# Designing a minibinder against an XRE-family regulator

The target is the XRE-family helix-turn-helix domain of a DNA-binding transcriptional regulator from Eubacteriales.

Target sequence: MQLEINTEHLISLRQEQGLTQSEAANLIGVSQPAYQRYEAGIRTPSIQIVKEMAKAFNVSVSYITGKSKRKAPDFITIDRNKDPLLFSIVEQCRDYDDKQLERILKYFKNIS

Starting binder, 76 residues: MSEEEEEEVEEVHIQLQFKGGIVDARVRQDPDTVTIDIDPSADLEEEITDEEIRDLFLEALLEFLRAIRERRRRRQ

Structure prediction before any mutation:
Amino acid sequence: MQLEINTEHLISLRQEQGLTQSEAANLIGVSQPAYQRYEAGIRTPSIQIVKEMAKAFNVSVSYITGKSKRKAPDFITIDRNKDPLLFSIVEQCRDYDDKQLERILKYFKNIS
Amino acid sequence: MSEEEEEEVEEVHIQLQFKGGIVDARVRQDPDTVTIDIDPSADLEEEITDEEIRDLFLEALLEFLRAIRERRRRRQ
């Protein structure tokens, strides 16, 4: 499956991170010639490649395609070493029942 | 110390309600990480806003926690 991308967004993301096309290609897991063609709009990437672009640049798929201005990614990774408090909260919640989980959800929605 | 094994990875695939449709989510937990992936909107024609993506992450995490609790109950 092929998915049209916003090449201006793709170029901007690479440049904001100070990456060459070769470095960006390496992060995404494609050859540099393939990456250059994606940026130039000569080649349309598969949906899988677009997902890898989104992960590599830490943005949403819809930002890569240009359907949205939302950069916030479609994934979250909570690492025990980088996010110890948040990881611990998730670990504690594993032992909660439905009533406790519902109270936590209501609490989070009320403080935002 | 317990050794790292693939069987220590808990993964649940979840279908969430979103704007009258279904959005797929995948939540994984291993000893060092929790990962929540929302299936990209390429298959969903409507945009997901910043607030909506945060709500989907929370909902996915809650459904994951319920699913793993049910797995533990069934093993007892």

All structures and binding outcomes here come from computational prediction, not from measurement.

## D32E/I48V

Binder D32 forms a backbone hydrogen bond and a salt bridge with target R80, and the backbone of binder I48 bonds to target R70. What happens when the acid grows and the hydrophobic side chain shrinks?

Result: Predicted binding is reduced, so the starting design remains the running best. Both backbone bonds survive, but the salt bridge goes, and binder I53 stops packing on target R70. Glutamate may be too long to place its charge well, though I48V could also contribute.

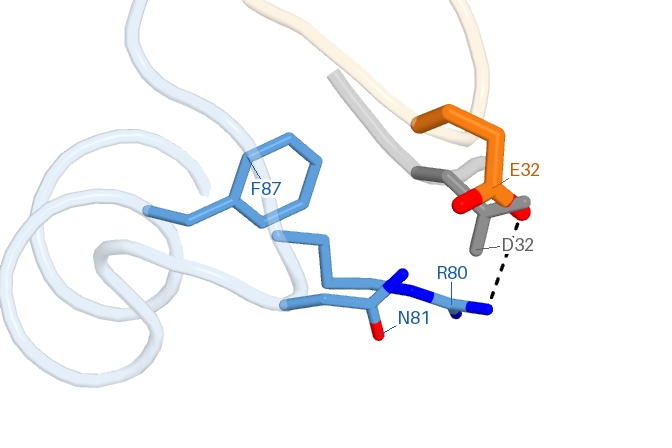
D32E near target R80, N81 and F87, with the old side chain gray, the new one orange and target residues blue. Here and below, any dashes link polar atoms that lie close in one sampled model; the description keeps to bonds found in a majority of the models.

## T33S/I38L/D50S/R69K

Binder T33 rests on target D79, I38 pairs with the backbone of target D74, and D50 grazes target R70 and A72. Binder R69 engages target Y96, D97 and D98. Can similar side chains stand in?

Result: The mutant is predicted to impair binding. Binder K69 keeps the salt bridge to target D98 but loses the Y96 hydrogen bond and D97 packing, while binder S33 makes only glancing contact. Lysine probably cannot match the spread of arginine's broad, flat tip.

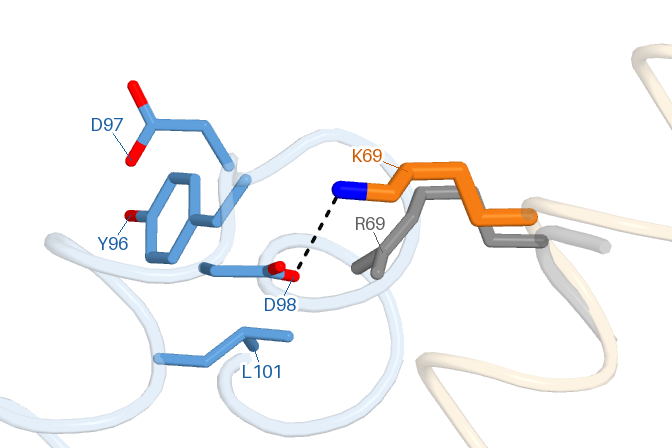
R69K beside target Y96, D97, D98 and L101.

## E10A/P31L/V34P/E47M

Binder E10 forms a salt bridge with target R94, P31 bonds through its backbone to target R80, and E47 lies against target S68. Binder V34, in the third strand, pairs with target I78 and packs on I78 and F87. How do these four swaps fare?

Result: They are predicted to be severely damaging, and no reliable complex emerges. V34P is a plausible cause, since proline lacks the backbone NH used in strand pairing, but it is not tested alone.

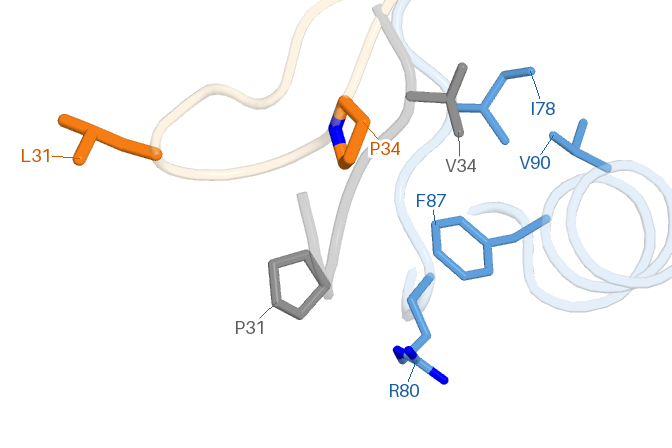
V34P and P31L, laid onto the earlier design's pose, with target I78, R80, F87 and V90.

## I38L/I48F/F57D/L58I

Binder I38 and I48 make backbone bonds to target D74 and R70. In the binder's third helix, F57 covers target D74, F75 and I76, and L58 meets target L105. What follows from an acid at 57 and reshaped hydrophobic residues elsewhere?

Result: Predicted binding is greatly reduced, and the binder cannot be placed with confidence. Aspartate at 57 would remove a ring and bring negative charge near target D74, which may explain part of the loss.

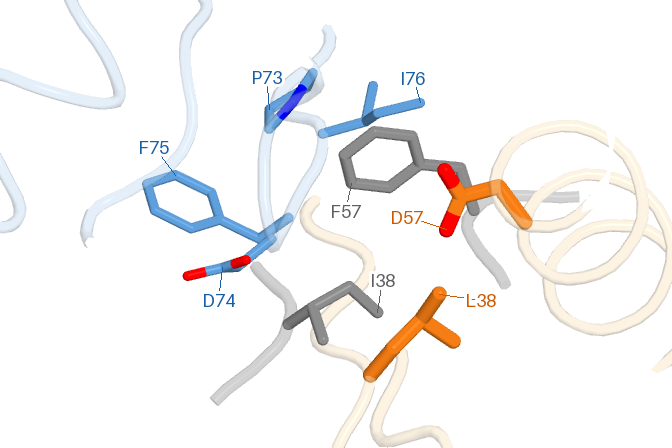
F57D and I38L with target P73, D74, F75 and I76.

## E10L/D37E/E47G/F57M

Binder E10 pairs with target R94, D37 brushes target D74 and F75, and E47 touches target S68. Binder F57 lies over target D74 to I76. Does a flexible methionine suit that spot, alongside the other swaps?

Result: This combination is expected to hurt binding. Binder M57 retains the ring's partners and E37 packs on target F75. However, the R94 salt bridge and S68 contact vanish, as do the hydrogen bonds from binder Q29 to target E91 and R94. These scattered losses may outweigh the added packing.

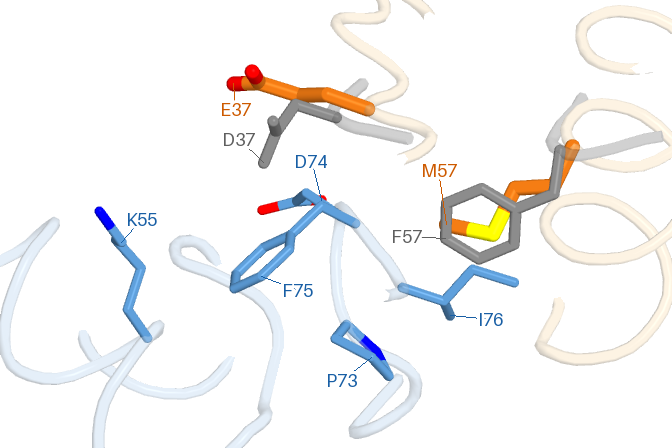
F57M and D37E with target K55, P73, D74, F75 and I76.

## E45D/E46A/E51K/F57H

Binder E45, E46 and E51 have no lasting target contact, while F57 packs on target D74 to I76. What comes of changing these acids and making the ring polar?

Result: The swaps are predicted to improve binding, and this mutant becomes the running best. Binder D45 bonds to target S62 and forms a salt bridge with R70, despite sitting near the like-charged D74. Binder K51 bonds to target S112 and the K109 backbone. Binder H57 still packs on target I76 and adds hydrogen bonds to the P73 and D74 backbone.

Histidine seems suited to a site where hydrophobic surface meets exposed backbone, although the gain belongs to the swaps as a group.

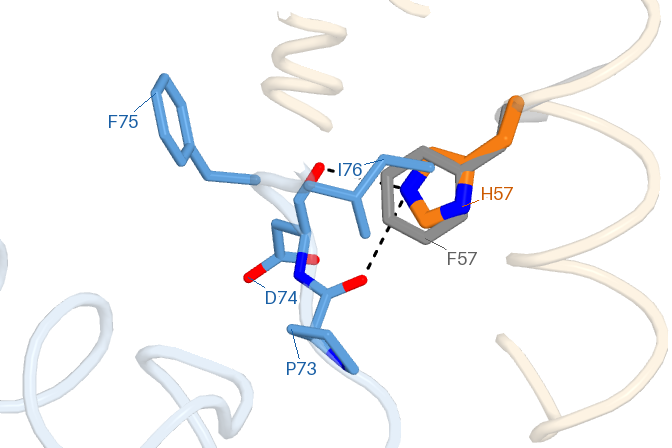
F57H beside target P73, D74, F75 and I76.

## Q29F/I53F

Binder Q29 hydrogen-bonds to target R94, and binder I53 packs on target R70 and D74. How do aromatic rings do here?

Result: The pair is predicted to impair binding sharply. Binder F29 trades its hydrogen bond for packing on target F87, V90, E91 and R94, and F53 keeps the old partners. Meanwhile, binder T33 and T35 lose packing along the target strand. The rings may disturb that strand's fit, so added contact need not mean a better interface.

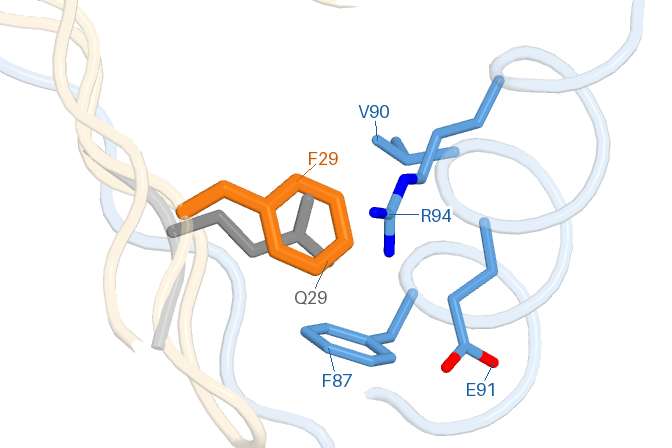
Q29F among target F87, V90, E91 and R94.

## I53T/H57P/L61I/L62A

Binder I53 touches target R70 and D74, and H57 bonds to the target backbone at P73 and D74. Binder L61 meets target V90, and L62 meets target L101 and L105. How does the third helix respond to these swaps?

Result: Predicted binding falls steeply. Binder P57 lacks the histidine's hydrogen bonds, A62 hardly reaches target L105, and D45 loses its links to target S62 and R70. Proline probably also distorts the helix.

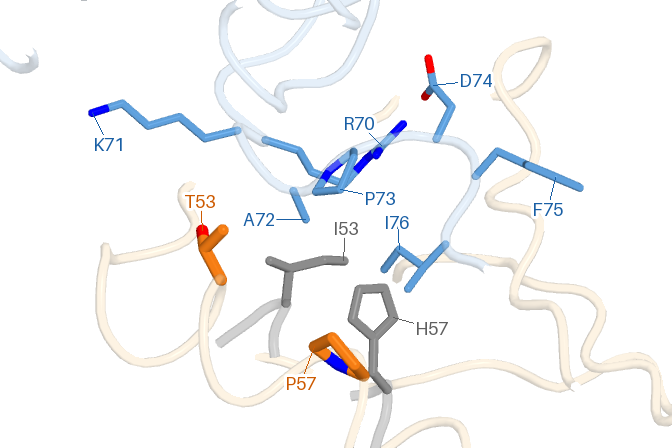
I53T and H57P along target R70 to I76.

## E10Q/T33K/D55N/L62V

Binder E10 forms a salt bridge with target R94, T33 lies on target T77 and D79, D55 on target K109, and L62 on target L101 and L105. What is the effect of shifting charges and shortening the leucine?

Result: Predicted binding is essentially unchanged, and the swaps are not carried forward. Binder Q10 lets go of target R94 and K33 keeps only target T77, while N55 and V62 retain their partners. The E10 salt bridge appears dispensable, unless another swap offsets its loss.

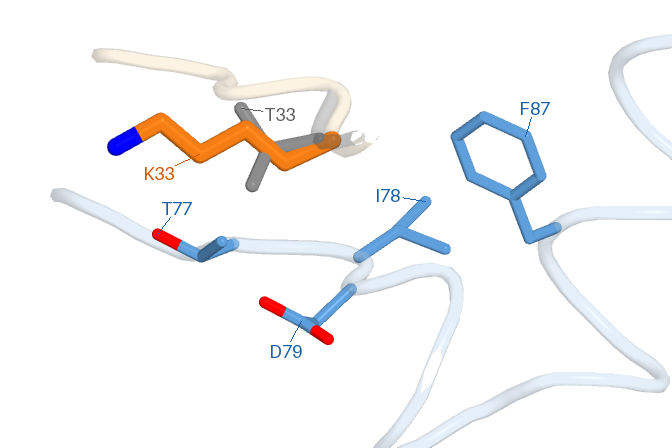
T33K near target T77, I78, D79 and F87.

## I38F/L62I

Binder I38 pairs with the backbone of target D74, and binder L62 packs on target L101 and L105. Does hydrophobic shape matter at these positions?

Result: The mutant is expected to hurt binding. Both positions keep the same partners, so the contacts do not explain the decline.

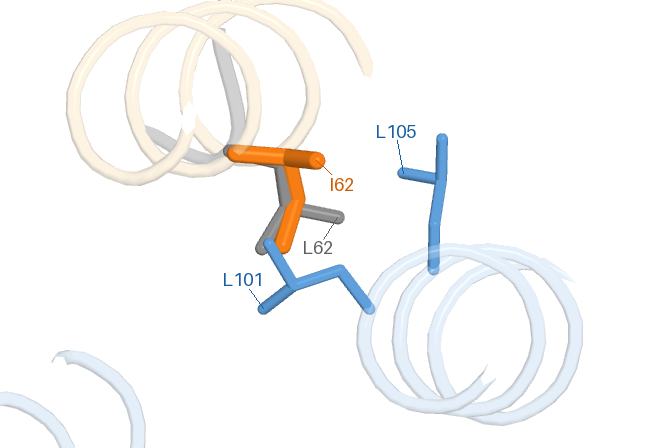
L62I against target L101 and L105.

## D45F/L58F/L62Y/R69I

Binder D45 links target S62 and R70, and R69 engages target Y96 to D98. Between them, binder L58 and L62 cover target L101, L105 and F108. What happens with three rings and an isoleucine in their place?

Result: The set is predicted to be highly damaging. Binder F45 and I69 lose the hydrogen bonds and salt bridges of their predecessors. Binder F58 slips off target L105, and although Y62 reaches target E102, binder R66 loses its salt bridge to that residue. Extra hydrophobic surface seems a poor exchange for these polar anchors.

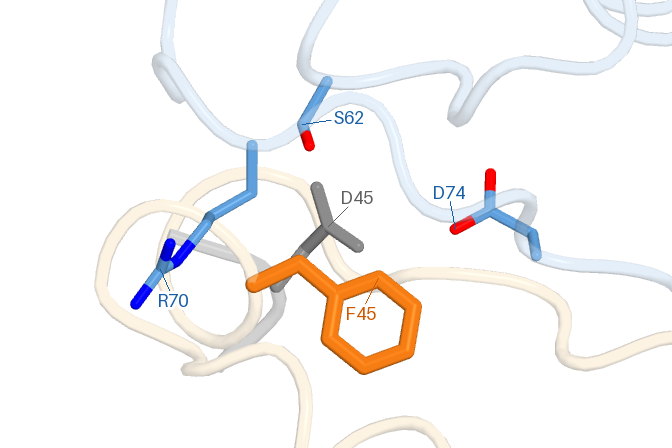
D45F near target S62, R70 and D74.

## D50N/L62V

Binder D50 only skims target R70, K71 and A72, while binder L62 packs on target L101 and L105. What do a neutral amide and a shorter side chain bring?

Result: This pair is predicted to be advantageous and is carried forward as the running best. Binder N50 skims the same residues, and V62 packs only on target L105, so no new contact at either position accounts for the gain. Valine may let the helix settle more comfortably. Yet L62V also appears in the earlier neutral mutant, so it cannot take the credit alone.

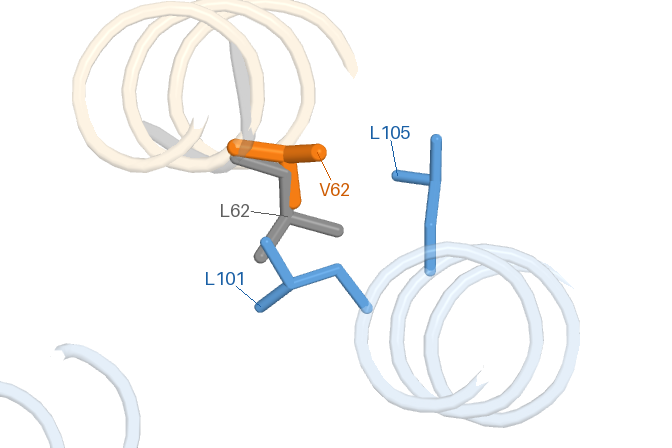
L62V beside target L101 and L105.

## D30L/P40L/L65V/R72H

Binder D30 and P40 lightly touch target F87 and D74, respectively. Binder L65 nestles against target C93, R94 and L101, and R72 sits near the like-charged target R94. How do these replacements fare?

Result: Predicted binding is much reduced, even though the charge clash is relieved and binder V65 keeps its partners. Binder L40 packs on target D74, but nearby D39 loses its salt bridge to target K51, and binder A46 leaves target K67. Replacing the proline may rearrange this stretch of the binder.

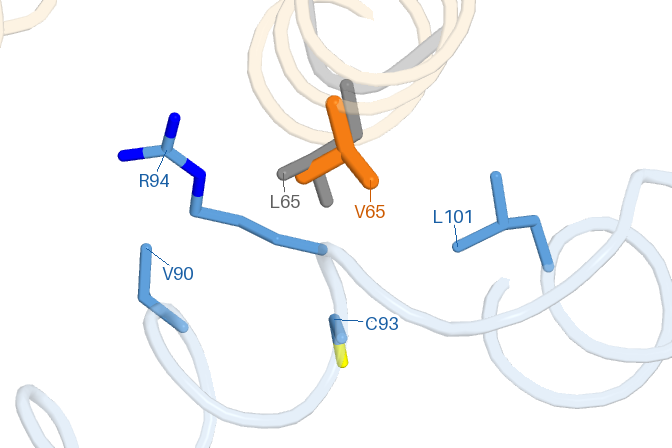
L65V among target V90, C93, R94 and L101.

## V34I/A46P/I48L/I68M

Binder V34 pairs with target I78 and packs on F87. Binder A46 touches target K67, I48 bonds to and packs on target R70, and I68 rests on target R94. What happens when each gets another nonpolar side chain?

Result: The swaps are predicted to impair binding. Binder I34 gains target V90, but P46 and L48 make only faint contact, and M68 makes none that lasts. Binder D45 also loses its bonds to target S62. A loosened grip around the target's R70 loop is a likely contributor.

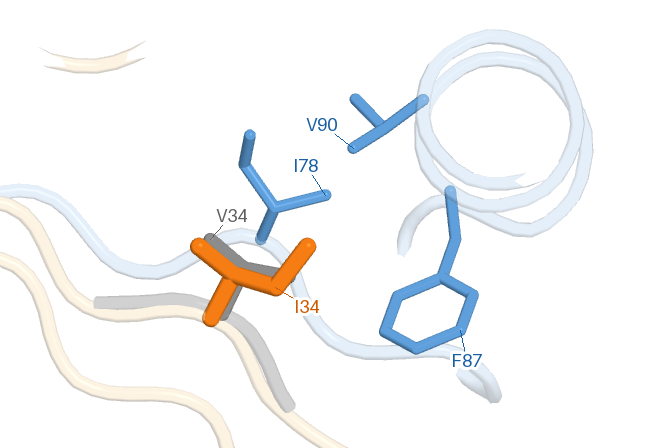
V34I with target I78, F87 and V90.

## I38R/E59R

Binder I38 pairs with the backbone of target D74, and binder E59 forms a salt bridge with target K109. How does arginine do at both sites?

Result: It is expected to hurt binding badly. Binder R38 gains a salt bridge with target D74 but lies close to the positive R70, while binder R59 loses target K109. Each arginine probably faces repulsion, and the new salt bridge appears unable to compensate.

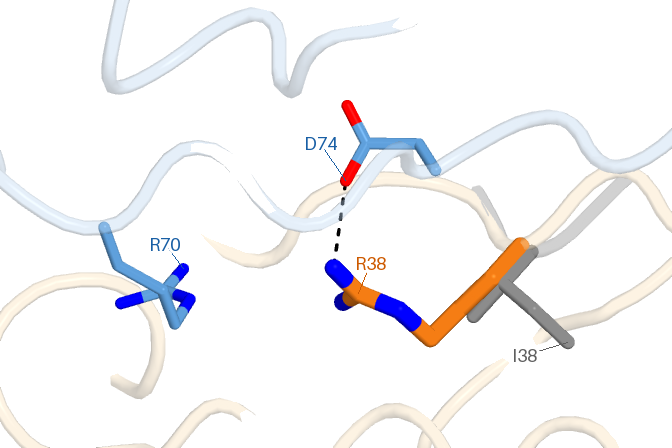
I38R near target R70 and D74.

## E6T/D37E/L58V/R66W

Binder E6 has no stable target partner, D37 lies on target F75, and L58 on target L105 and F108. Binder R66 forms a salt bridge with target E102. What does this mix of swaps do?

Result: A large drop in binding is predicted. Binder E37 and V58 keep their partners, and W66 packs on target L101 and E102 but cannot pair with the charge. That loss, along with the broken bridge from binder D39 to target K51, may underlie the decline.

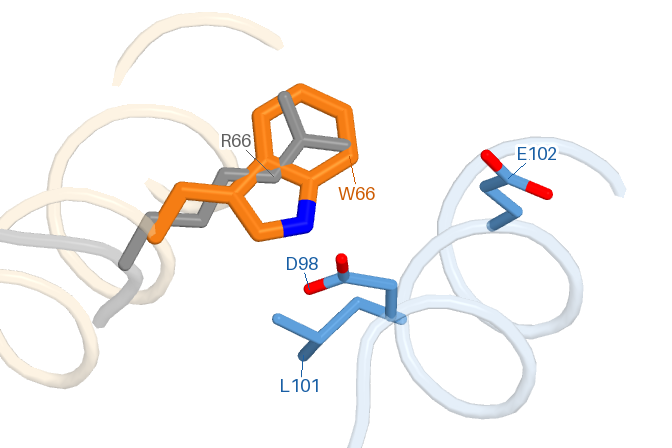
R66W beside target D98, L101 and E102.

## A46H/N50R

Binder A46 packs on target K67, and binder N50 grazes target R70 to A72. What is the effect of larger side chains along this loop?

Result: The pair is predicted to be very damaging. Binder H46 loses target K67, R50 only brushes target R70, and binder T35 and I36 lose packing on target T77 and I76. The target loop is rich in lysine and arginine, so it may resist added bulk and positive charge.

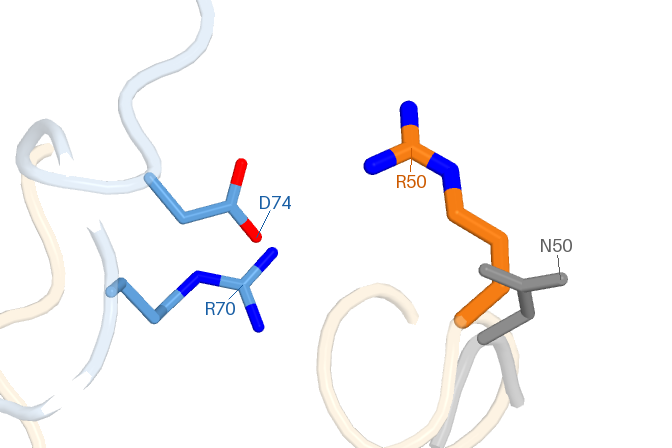
N50R with target R70 and D74, the old binder laid onto the new pose.

## I36H/D37L/I38R/A46G

Binder I36 and I38 pair with the backbone of target I76 and D74, and I36 also packs on I76. Binder D37 and A46 touch target F75 and K67. What follows from changing three consecutive strand residues and the alanine?

Result: Predicted binding is drastically reduced, with no trustworthy pose. Polar residues in place of both isoleucines may unsettle the pairing strand, though there are no dependable contacts to confirm this.

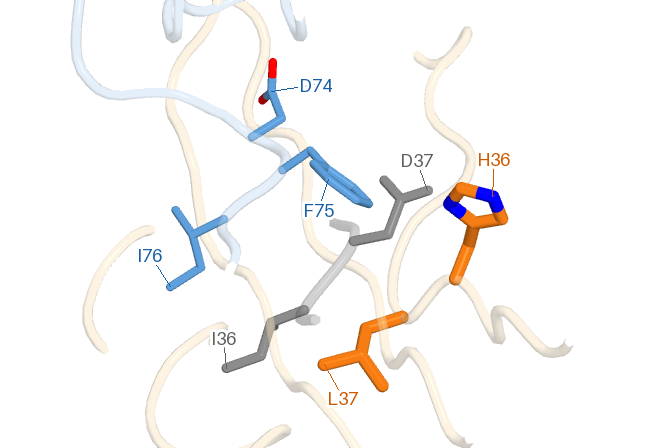
D37L and I36H, laid onto the earlier design's pose, with target D74, F75 and I76.

## The final design

The best design overall carries E45D/E46A/D50N/E51K/F57H/L62V. It is predicted to bind far better than the starting design, with a confidently modelled interface.

Final sequence: MSEEEEEEVEEVHIQLQFKGGIVDARVRQDPDTVTIDIDPSADLDAEITNKEIRDLHLEALVEFLRAIRERRRRRQ

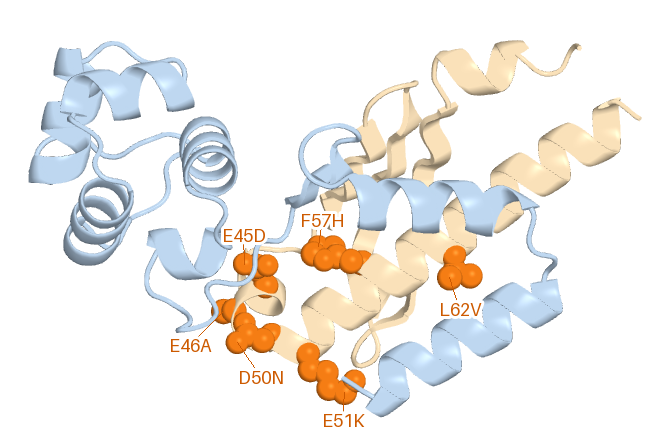
The whole final complex, with the target pale blue, the binder pale orange and side chains that differ from the start as orange spheres.

## What this target wants from a binder

The predictions favor a binder strand that pairs with target D74, I76 and I78, using β-branched hydrophobic residues at binder positions 34, 36 and 38. Beside it, they favor a helix whose aliphatic residues at 58, 61, 62, 65 and 68 cover target V90, C93, R94, L101, L105 and F108. Valine is enough at binder position 62.

Around that core, the preferred design uses polar anchors. Binder D32 pairs with target R80, D39 with target K51, and D45 with target S62 and R70. Binder H57 bonds to the backbone of target P73 and D74, and binder K51 reaches the target's C-terminus. Binder E59 meets target K109, while binder R66 and R69 meet target E102 and D98. Small, uncharged residues at binder positions 46 and 50 appear to suit the target's basic loop.

The predictions argue against proline in the pairing strand or mid-helix, arginine facing target R70 or K109, and bulky rings in place of polar anchors. Because every mutant combines swaps, these preferences are inferences from groups of changes.